Q: The target is a T9SS C-terminal target domain-containing protein from the Bacteroidota/Chlorobiota group.

Target sequence: MDIVKPSAGDKPSDYSLNQNYPNPFNPTTTISYSIKSAGDVTLKVYDMLGTEVANLVNERQEAGNYSIEFNAAELPSGIYVYRLASGNFMETKKLVLLK

Starting nanobody, numbered sequentially: QVQLQESGGGLVQPGGSLRLSCTASESLSRFNRLGWYRQISGKERELVARIYIFITKIDYSDSVKGRFTITRDNTKNTVYLQMNSLKRGDTAVYYCNAEPIPSYGDGDIWGQGTQVTVSS

This is the structural model for those sequences.
Amino acid sequence: MDIVKPSAGDKPSDYSLNQNYPNPFNPTTTISYSIKSAGDVTLKVYDMLGTEVANLVNERQEAGNYSIEFNAAELPSGIYVYRLASGNFMETKKLVLLK
Amino acid sequence: QVQLQESGGGLVQPGGSLRLSCTASESLSRFNRLGWYRQISGKERELVARIYIFITKIDYSDSVKGRFTITRDNTKNTVYLQMNSLKRGDTAVYYCNAEPIPSYGDGDIWGQGTQVTVSS
């Protein structure tokens, strides 16, 4: 379940969640992140009320760098948050959809 | 409350084509993914094809890759399965399936199923 996986020779030393690009976006944007240790990974999108509006990743992933295209064509314009979680790691960032 | 309505099944000769449709009673934005499973007589349901609403990802089972194509029309709340080069082994009941976003439901939603029969 990956759109893009970086070169096999580059194993990340830490978890990370990057800011989506482009931002603001319409209606697609790329979210990239790094997984340090194999485990269950979730990447979810919430509106500003805290309601889950999309589930982009929900699977076991190996250590590596990942990139996924979020297609928000079905969502109204606004500010959303996306959260990466794996093991004890959790990080949240904001994205701006301007249709 | 959300319902999936399937259509397009039928009898077809080997090598023929059929297009299945699955129309949701609500916007496709209420689902993380929609797709098709099939049940060959005497076996468990198996994935055929699945399309994700919010990411660029489509899954196909190995047995249908290159022959079947899943697409969607968001304006009609409909997912399609184009089945080409049909084989007798494709005979099954085909079920539409959708995973709702948790705020809209708990657990997968299934259609009633539509029979596809490939016979000479």

A: Every structure and every effect on binding described here comes from computation, with no experimental measurement behind it.

Q: What does F54Q do in the nanobody's CDR2?

A: Predicted binding is weaker. The parent's Phe54 rests against target Ala54, Phe70 and Leu75, and makes a backbone-to-backbone hydrogen bond with target Asn71. With glutamine, the complex cannot be modelled reliably. A polar amide is probably a poor substitute for a ring on this hydrophobic patch.

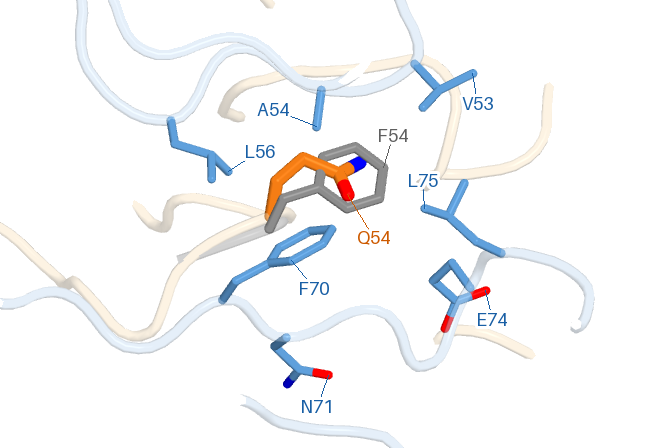
F54Q, with the old side chain in gray, the new one in orange and target residues, including Ala54, Phe70 and Leu75, in blue. Throughout, dashed lines are the polar contacts of just the one model drawn; the discussion ignores those that don't recur across predictions.

Q: And I101T, in CDR3?

A: This also weakens predicted binding. The binder's Ile101 lies against target Glu52 and Val53, while the threonine design has no dependable placement. Threonine keeps the branch at the beta carbon but is smaller and more polar, so the likely loss is nonpolar contact.

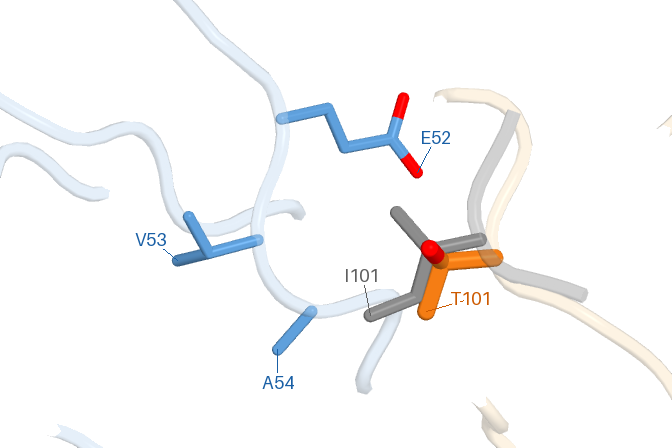
I101T beside target Glu52, Val53 and Ala54.

Q: How does Y52Q fare?

A: The design is predicted to bind more weakly. Tyr52, in the binder's CDR2, has no lasting contact with the target, yet with glutamine the docking becomes uncertain. The contacts don't explain this, though the ring might help shape the loop.

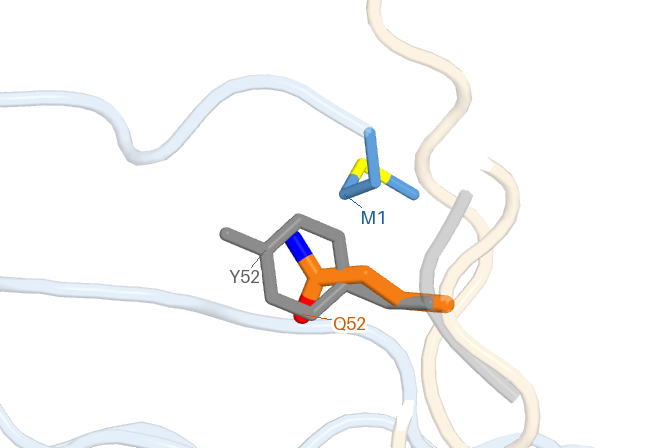
Y52Q, shown with target Met1.

Q: What about T56N, in the same loop?

A: Predicted binding weakens. The binder's Thr56 hydrogen-bonds to target Glu69, and no trustworthy complex emerges with asparagine. An amide can donate a hydrogen bond too, but its reach and geometry differ from those of a hydroxyl, which may matter here.

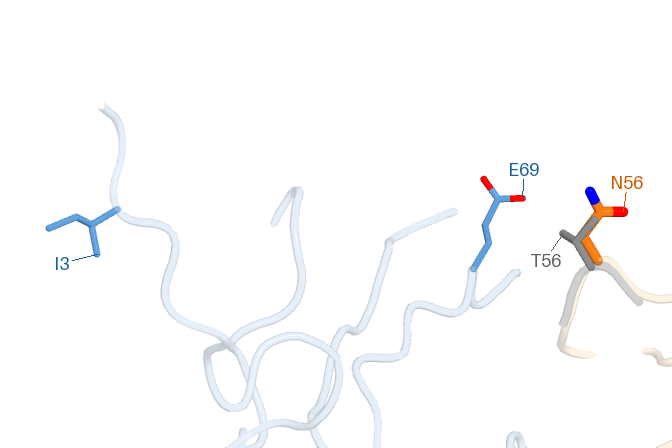
T56N near target Ile3 and Glu69.

Q: What happens with F54M?

A: It gives weaker predicted binding, and the nanobody's position on the target is left in doubt. Methionine is hydrophobic, but it is flexible and lacks the flat face that the binder's Phe54 offers to target Ala54, Phe70 and Leu75. Hydrophobicity alone appears insufficient.

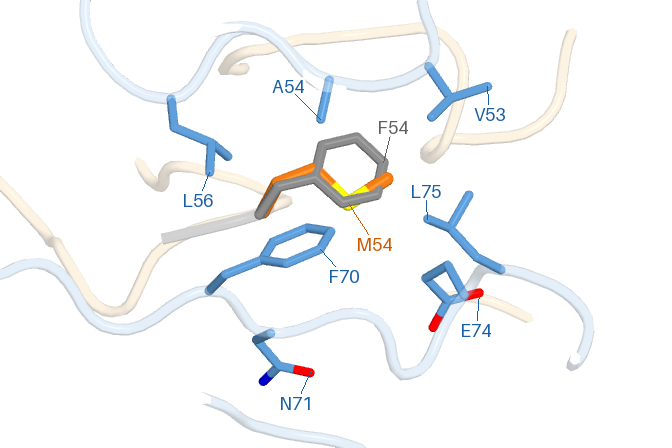
F54M among target residues including Ala54, Phe70 and Leu75.

Q: And T56S?

A: Predicted binding is weaker than the parent's. Serine retains the hydroxyl that the binder's Thr56 can offer target Glu69, yet this design has no reliable docked structure. Taken with the asparagine result, that suggests threonine's branched shape matters, perhaps by orienting the hydroxyl or steadying the backbone.

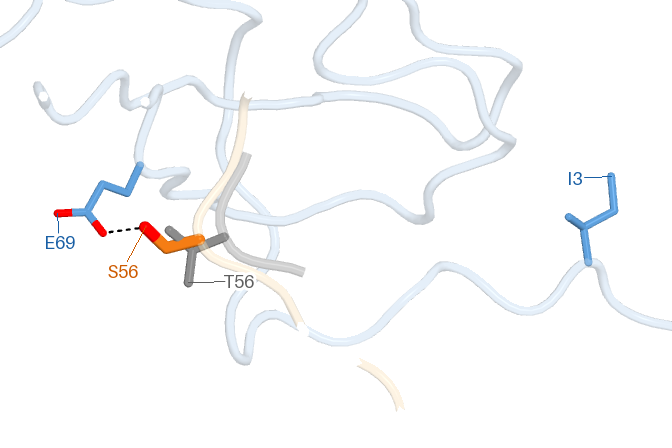
T56S with target Ile3 and Glu69.

Q: In CDR1, what is the effect of S29D?

A: Binding is predicted to weaken. The binder's Ser29 sits against target Glu74, so aspartate would bring one negative charge up to another. Repulsion is a plausible cause, although the new complex is too uncertain to show it.

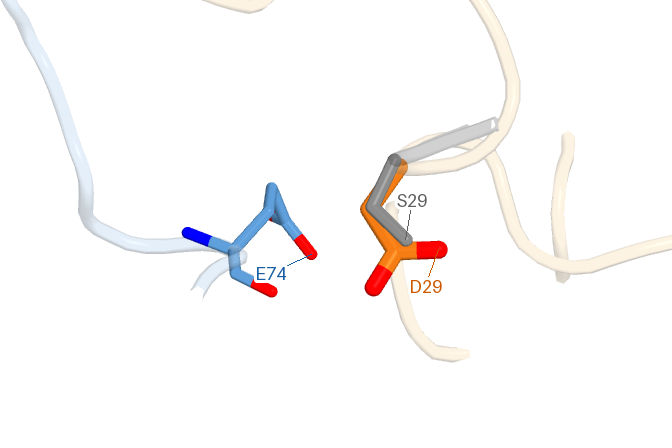
S29D next to target Glu74.

Q: What does F54Y do?

A: Predicted binding is stronger, and this design becomes the parent. The binder's Tyr54 keeps phenylalanine's contacts with target Ala54, Phe70 and Leu75, along with the backbone hydrogen bond to target Asn71, and it also reaches target Glu74. The ring seems to preserve the hydrophobic fit, while the hydroxyl extends it toward a polar edge of the patch.

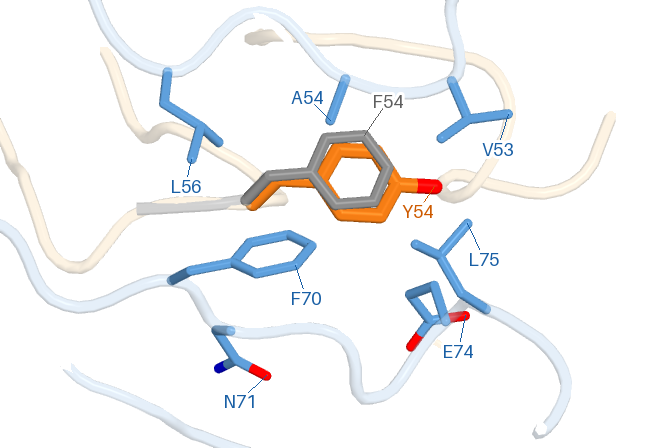
F54Y with target Ala54, Phe70, Asn71, Glu74 and Leu75 among the residues drawn.

Q: From that parent, what about Y54S?

A: Predicted binding is far weaker, with no credible docking. Serine has a hydroxyl but cannot span target Ala54, Phe70, Glu74 and Leu75 as tyrosine does. Glutamine, methionine and serine together point to a need for an aromatic ring at this binder position.

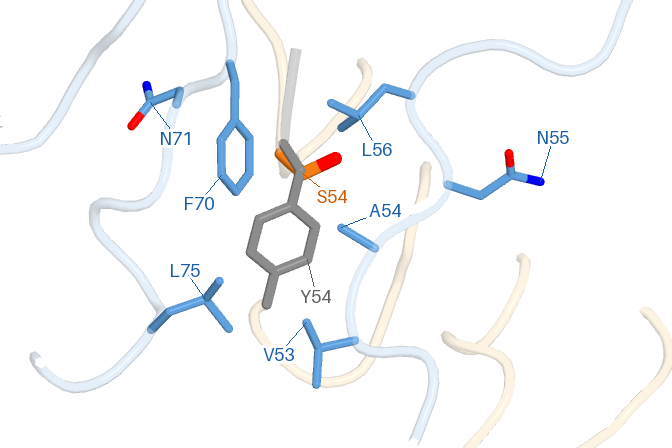
Y54S laid onto the earlier design's pose, near target Ala54, Phe70 and Leu75.

Q: How does I55T, next along CDR2, turn out?

A: It makes predicted binding much weaker. The binder's Ile55 nestles against target Leu56 and Ile68, both hydrophobic, and the threonine design cannot be placed with confidence. A hydroxyl there would probably give up its contact with water without finding a good partner.

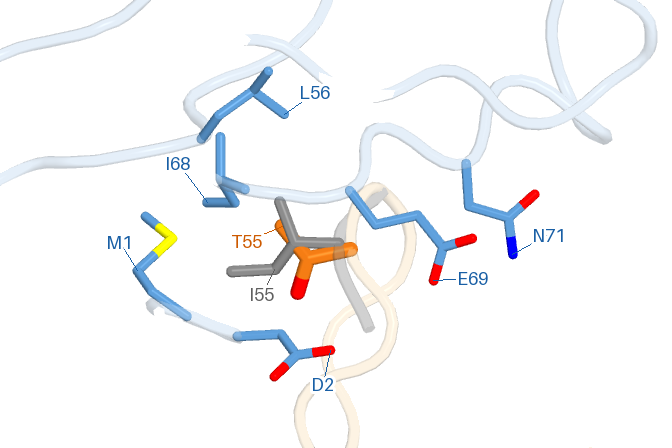
I55T with nearby target residues, including Leu56 and Ile68.

Q: And I53L?

A: Weaker binding is predicted. Ile53, in the binder's CDR2, only grazes target Asn71 and Glu74, and with leucine the arrangement of the complex is unclear. Such light contacts explain little. Moving the side chain's branch point may disturb the loop that carries the binder's Tyr54.

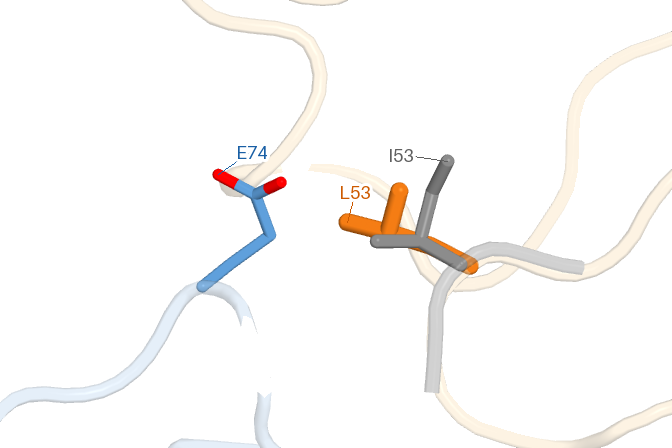
I53L near target Glu74.

Q: What comes of I55V?

A: Predicted binding gets stronger, so the mutation joins F54Y in the parent. The binder's Val55 still touches target Leu56 but gives up isoleucine's contact with target Ile68, so added contact does not account for the gain. The shorter side chain may simply fit more easily. Valine and threonine are nearly the same size, so their opposite results suggest that this position needs to stay nonpolar.

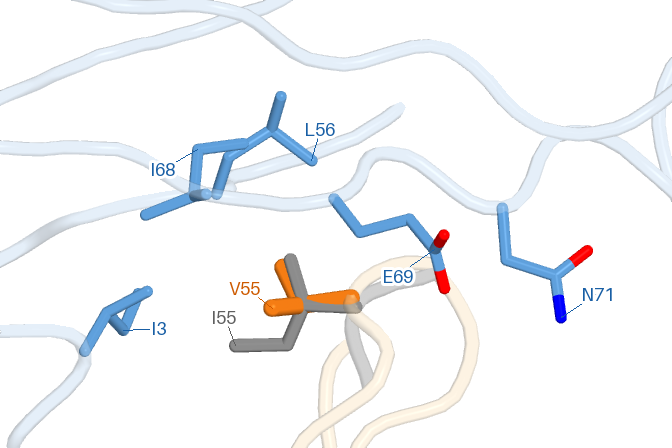
I55V with target Leu56, Ile68 and neighboring residues.

Q: What about P102R, in CDR3?

A: This strengthens predicted binding, and it is carried forward. The binder's Pro102 leans on target Glu52, whereas Arg102 ends up near target Lys44, a like charge that would normally be unfavorable. The contacts therefore don't explain the result. Replacing proline might relax the loop, or arginine might suit the generally acidic surface, but both are conjecture.

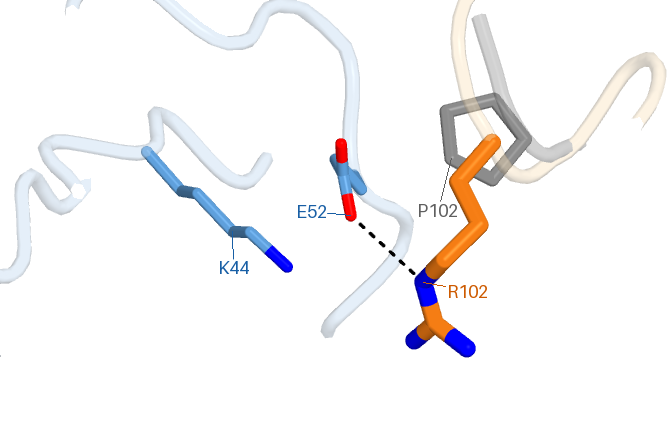
P102R with target Lys44 and Glu52.

Q: And I101P?

A: Predicted binding is weaker. In the current parent, the binder's Ile101 covers target Glu52, Val53 and Ala54, and proline holds none of these contacts. A new contact between binder Lys57 and target Asp2 evidently does not compensate. As with threonine, the design seems to miss isoleucine's nonpolar reach, and proline may also constrain the loop.

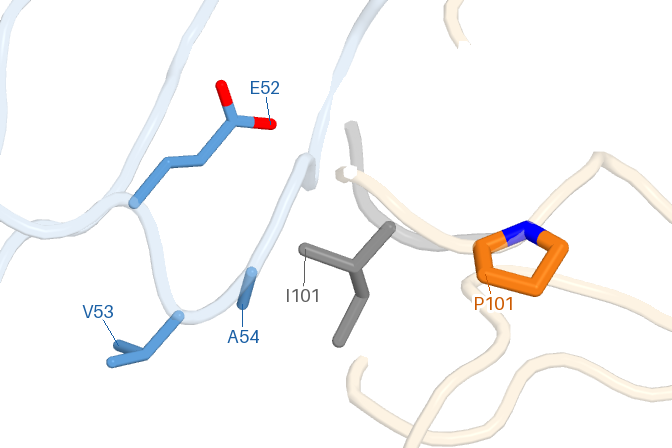
I101P beside target Glu52, Val53 and Ala54.

Q: What does N32V do in CDR1?

A: It leaves predicted binding weaker. The binder's Asn32 both touches target Asn55 and hydrogen-bonds to its backbone. Valine stays in contact, but its side chain has no polar group and the bond disappears. That loss is the likely cost.

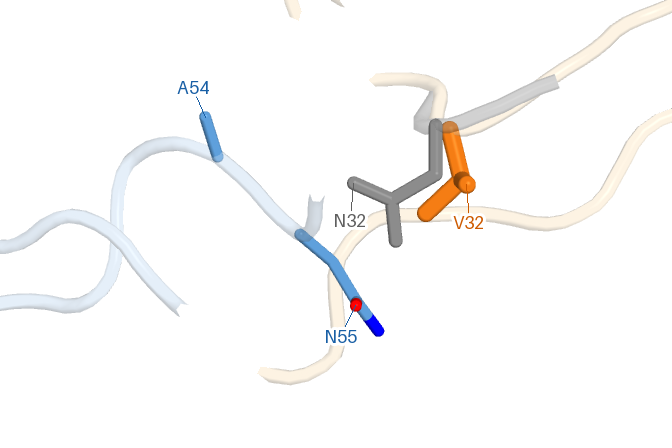
N32V with target Ala54 and Asn55.

Q: How does Y52H fare?

A: Predicted binding is stronger, and the parent now carries Y52H+F54Y+I55V+P102R. Neither tyrosine nor histidine at this binder position keeps a consistent contact with the target. The change appears elsewhere, as binder Arg33 gains a hydrogen bond to the backbone of target Asn55. The effect is presumably indirect: a smaller ring may make room for its neighbors while supporting the loop in a way glutamine does not.

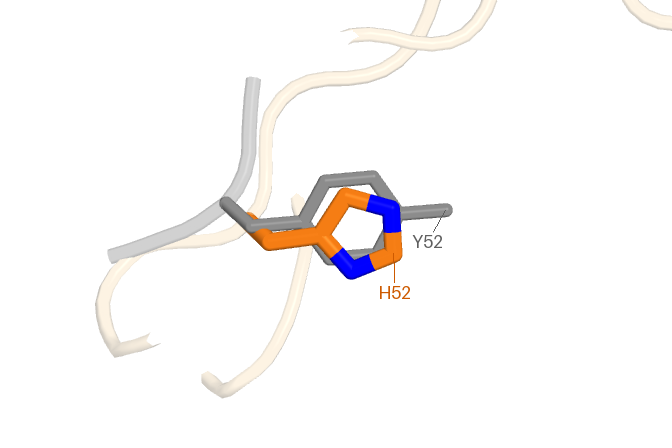
Y52H, with no target residue close enough to be drawn.

Q: What about E99H, in CDR3?

A: The design is predicted to bind far more weakly. The binder's Glu99 merely brushes target Asn58, and histidine makes no stable target contact. In addition, binder Arg33 loses its hydrogen bond to the backbone of target Asn55. One possibility is that the negatively charged glutamate helps hold that arginine in place.

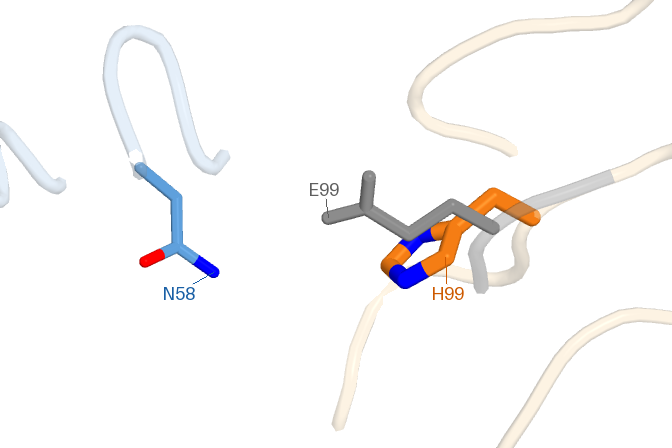
E99H near target Asn58.

Q: And I53K?

A: Predicted binding is much weaker. Where the binder's Ile53 hardly meets target Asn71 and Glu74, lysine forms a salt bridge with that glutamate, and the nanobody shifts. Binder Arg33 trades the backbone of target Asn55 for that of Asn58, binder Arg50 forms a salt bridge with target Glu59, and binder Thr56 meets target Asn71. Meanwhile, the binder's Ser29 and Tyr54 both lose touch with target Glu74. The new charge pairs seem to come at the cost of a better overall fit.

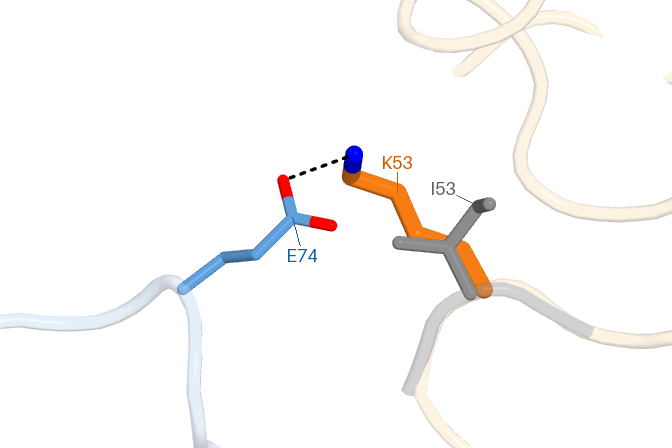
I53K with target Glu74.

Q: What happens with S29N?

A: Predicted binding is essentially unchanged, and the parent keeps serine. The binder's Asn29 lies against target Glu74 just as Ser29 does. Asparagine is close to aspartate in size but neutral, which supports charge as the trouble with S29D, although that mutation is made in an earlier parent.

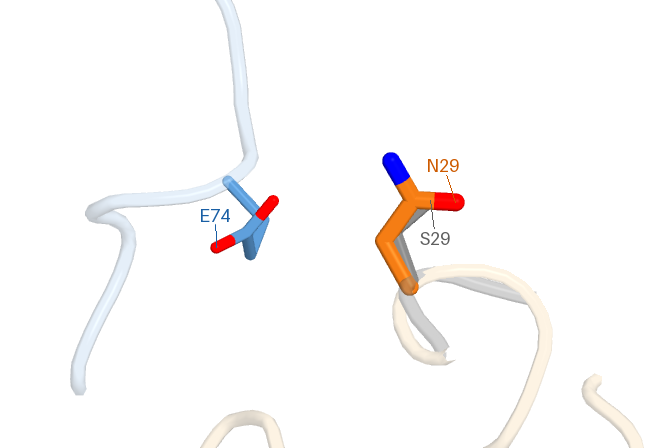
S29N next to target Glu74.

Q: Which design is best overall?

A: It is Y52H+F54Y+I55V+P102R. Its predicted binding is far stronger than the starting nanobody's, and its interface is modelled with confidence.

Final sequence: QVQLQESGGGLVQPGGSLRLSCTASESLSRFNRLGWYRQISGKERELVARIHIYVTKIDYSDSVKGRFTITRDNTKNTVYLQMNSLKRGDTAVYYCNAEPIRSYGDGDIWGQGTQVTVSS

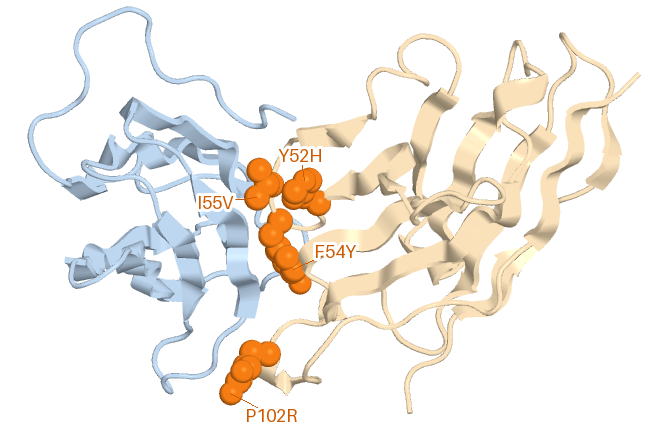
The whole final complex, with the target in pale blue, the binder in pale orange and the side chains that differ from the start as orange spheres.

Q: What does this target want from a binder?

A: The predictions favor an interface centered on CDR2. Binder position 54 calls for an aromatic ring, preferably tyrosine, over target Ala54, Phe70 and Leu75 and reaching Glu74. Binder position 55 suits a compact nonpolar side chain, with valine against target Leu56 the best of those tried. Binder position 56 favors threonine, which meets target Glu69 through both side chain and backbone.

Around that core, the binder's Asn32 and Arg33 hydrogen-bond to the backbone of target Asn55, and its Ile101 covers target Glu52 and Val53. Binder position 29 accepts a small, neutral polar residue beside target Glu74. Binder Ser103 bonds to the backbone of target Glu52, and framework Asn74 to target Glu74, though neither is tested by mutation. The predictions also favor His52, Ile53, Glu99 and Arg102 in the binder, perhaps for indirect reasons.

They argue against losing the ring at binder position 54, making 55 or 101 polar, putting proline at 101, removing the hydrogen-bonding group at 32, or placing an acid at 29. They also give no reason to chase a salt bridge that moves the nanobody out of its fit.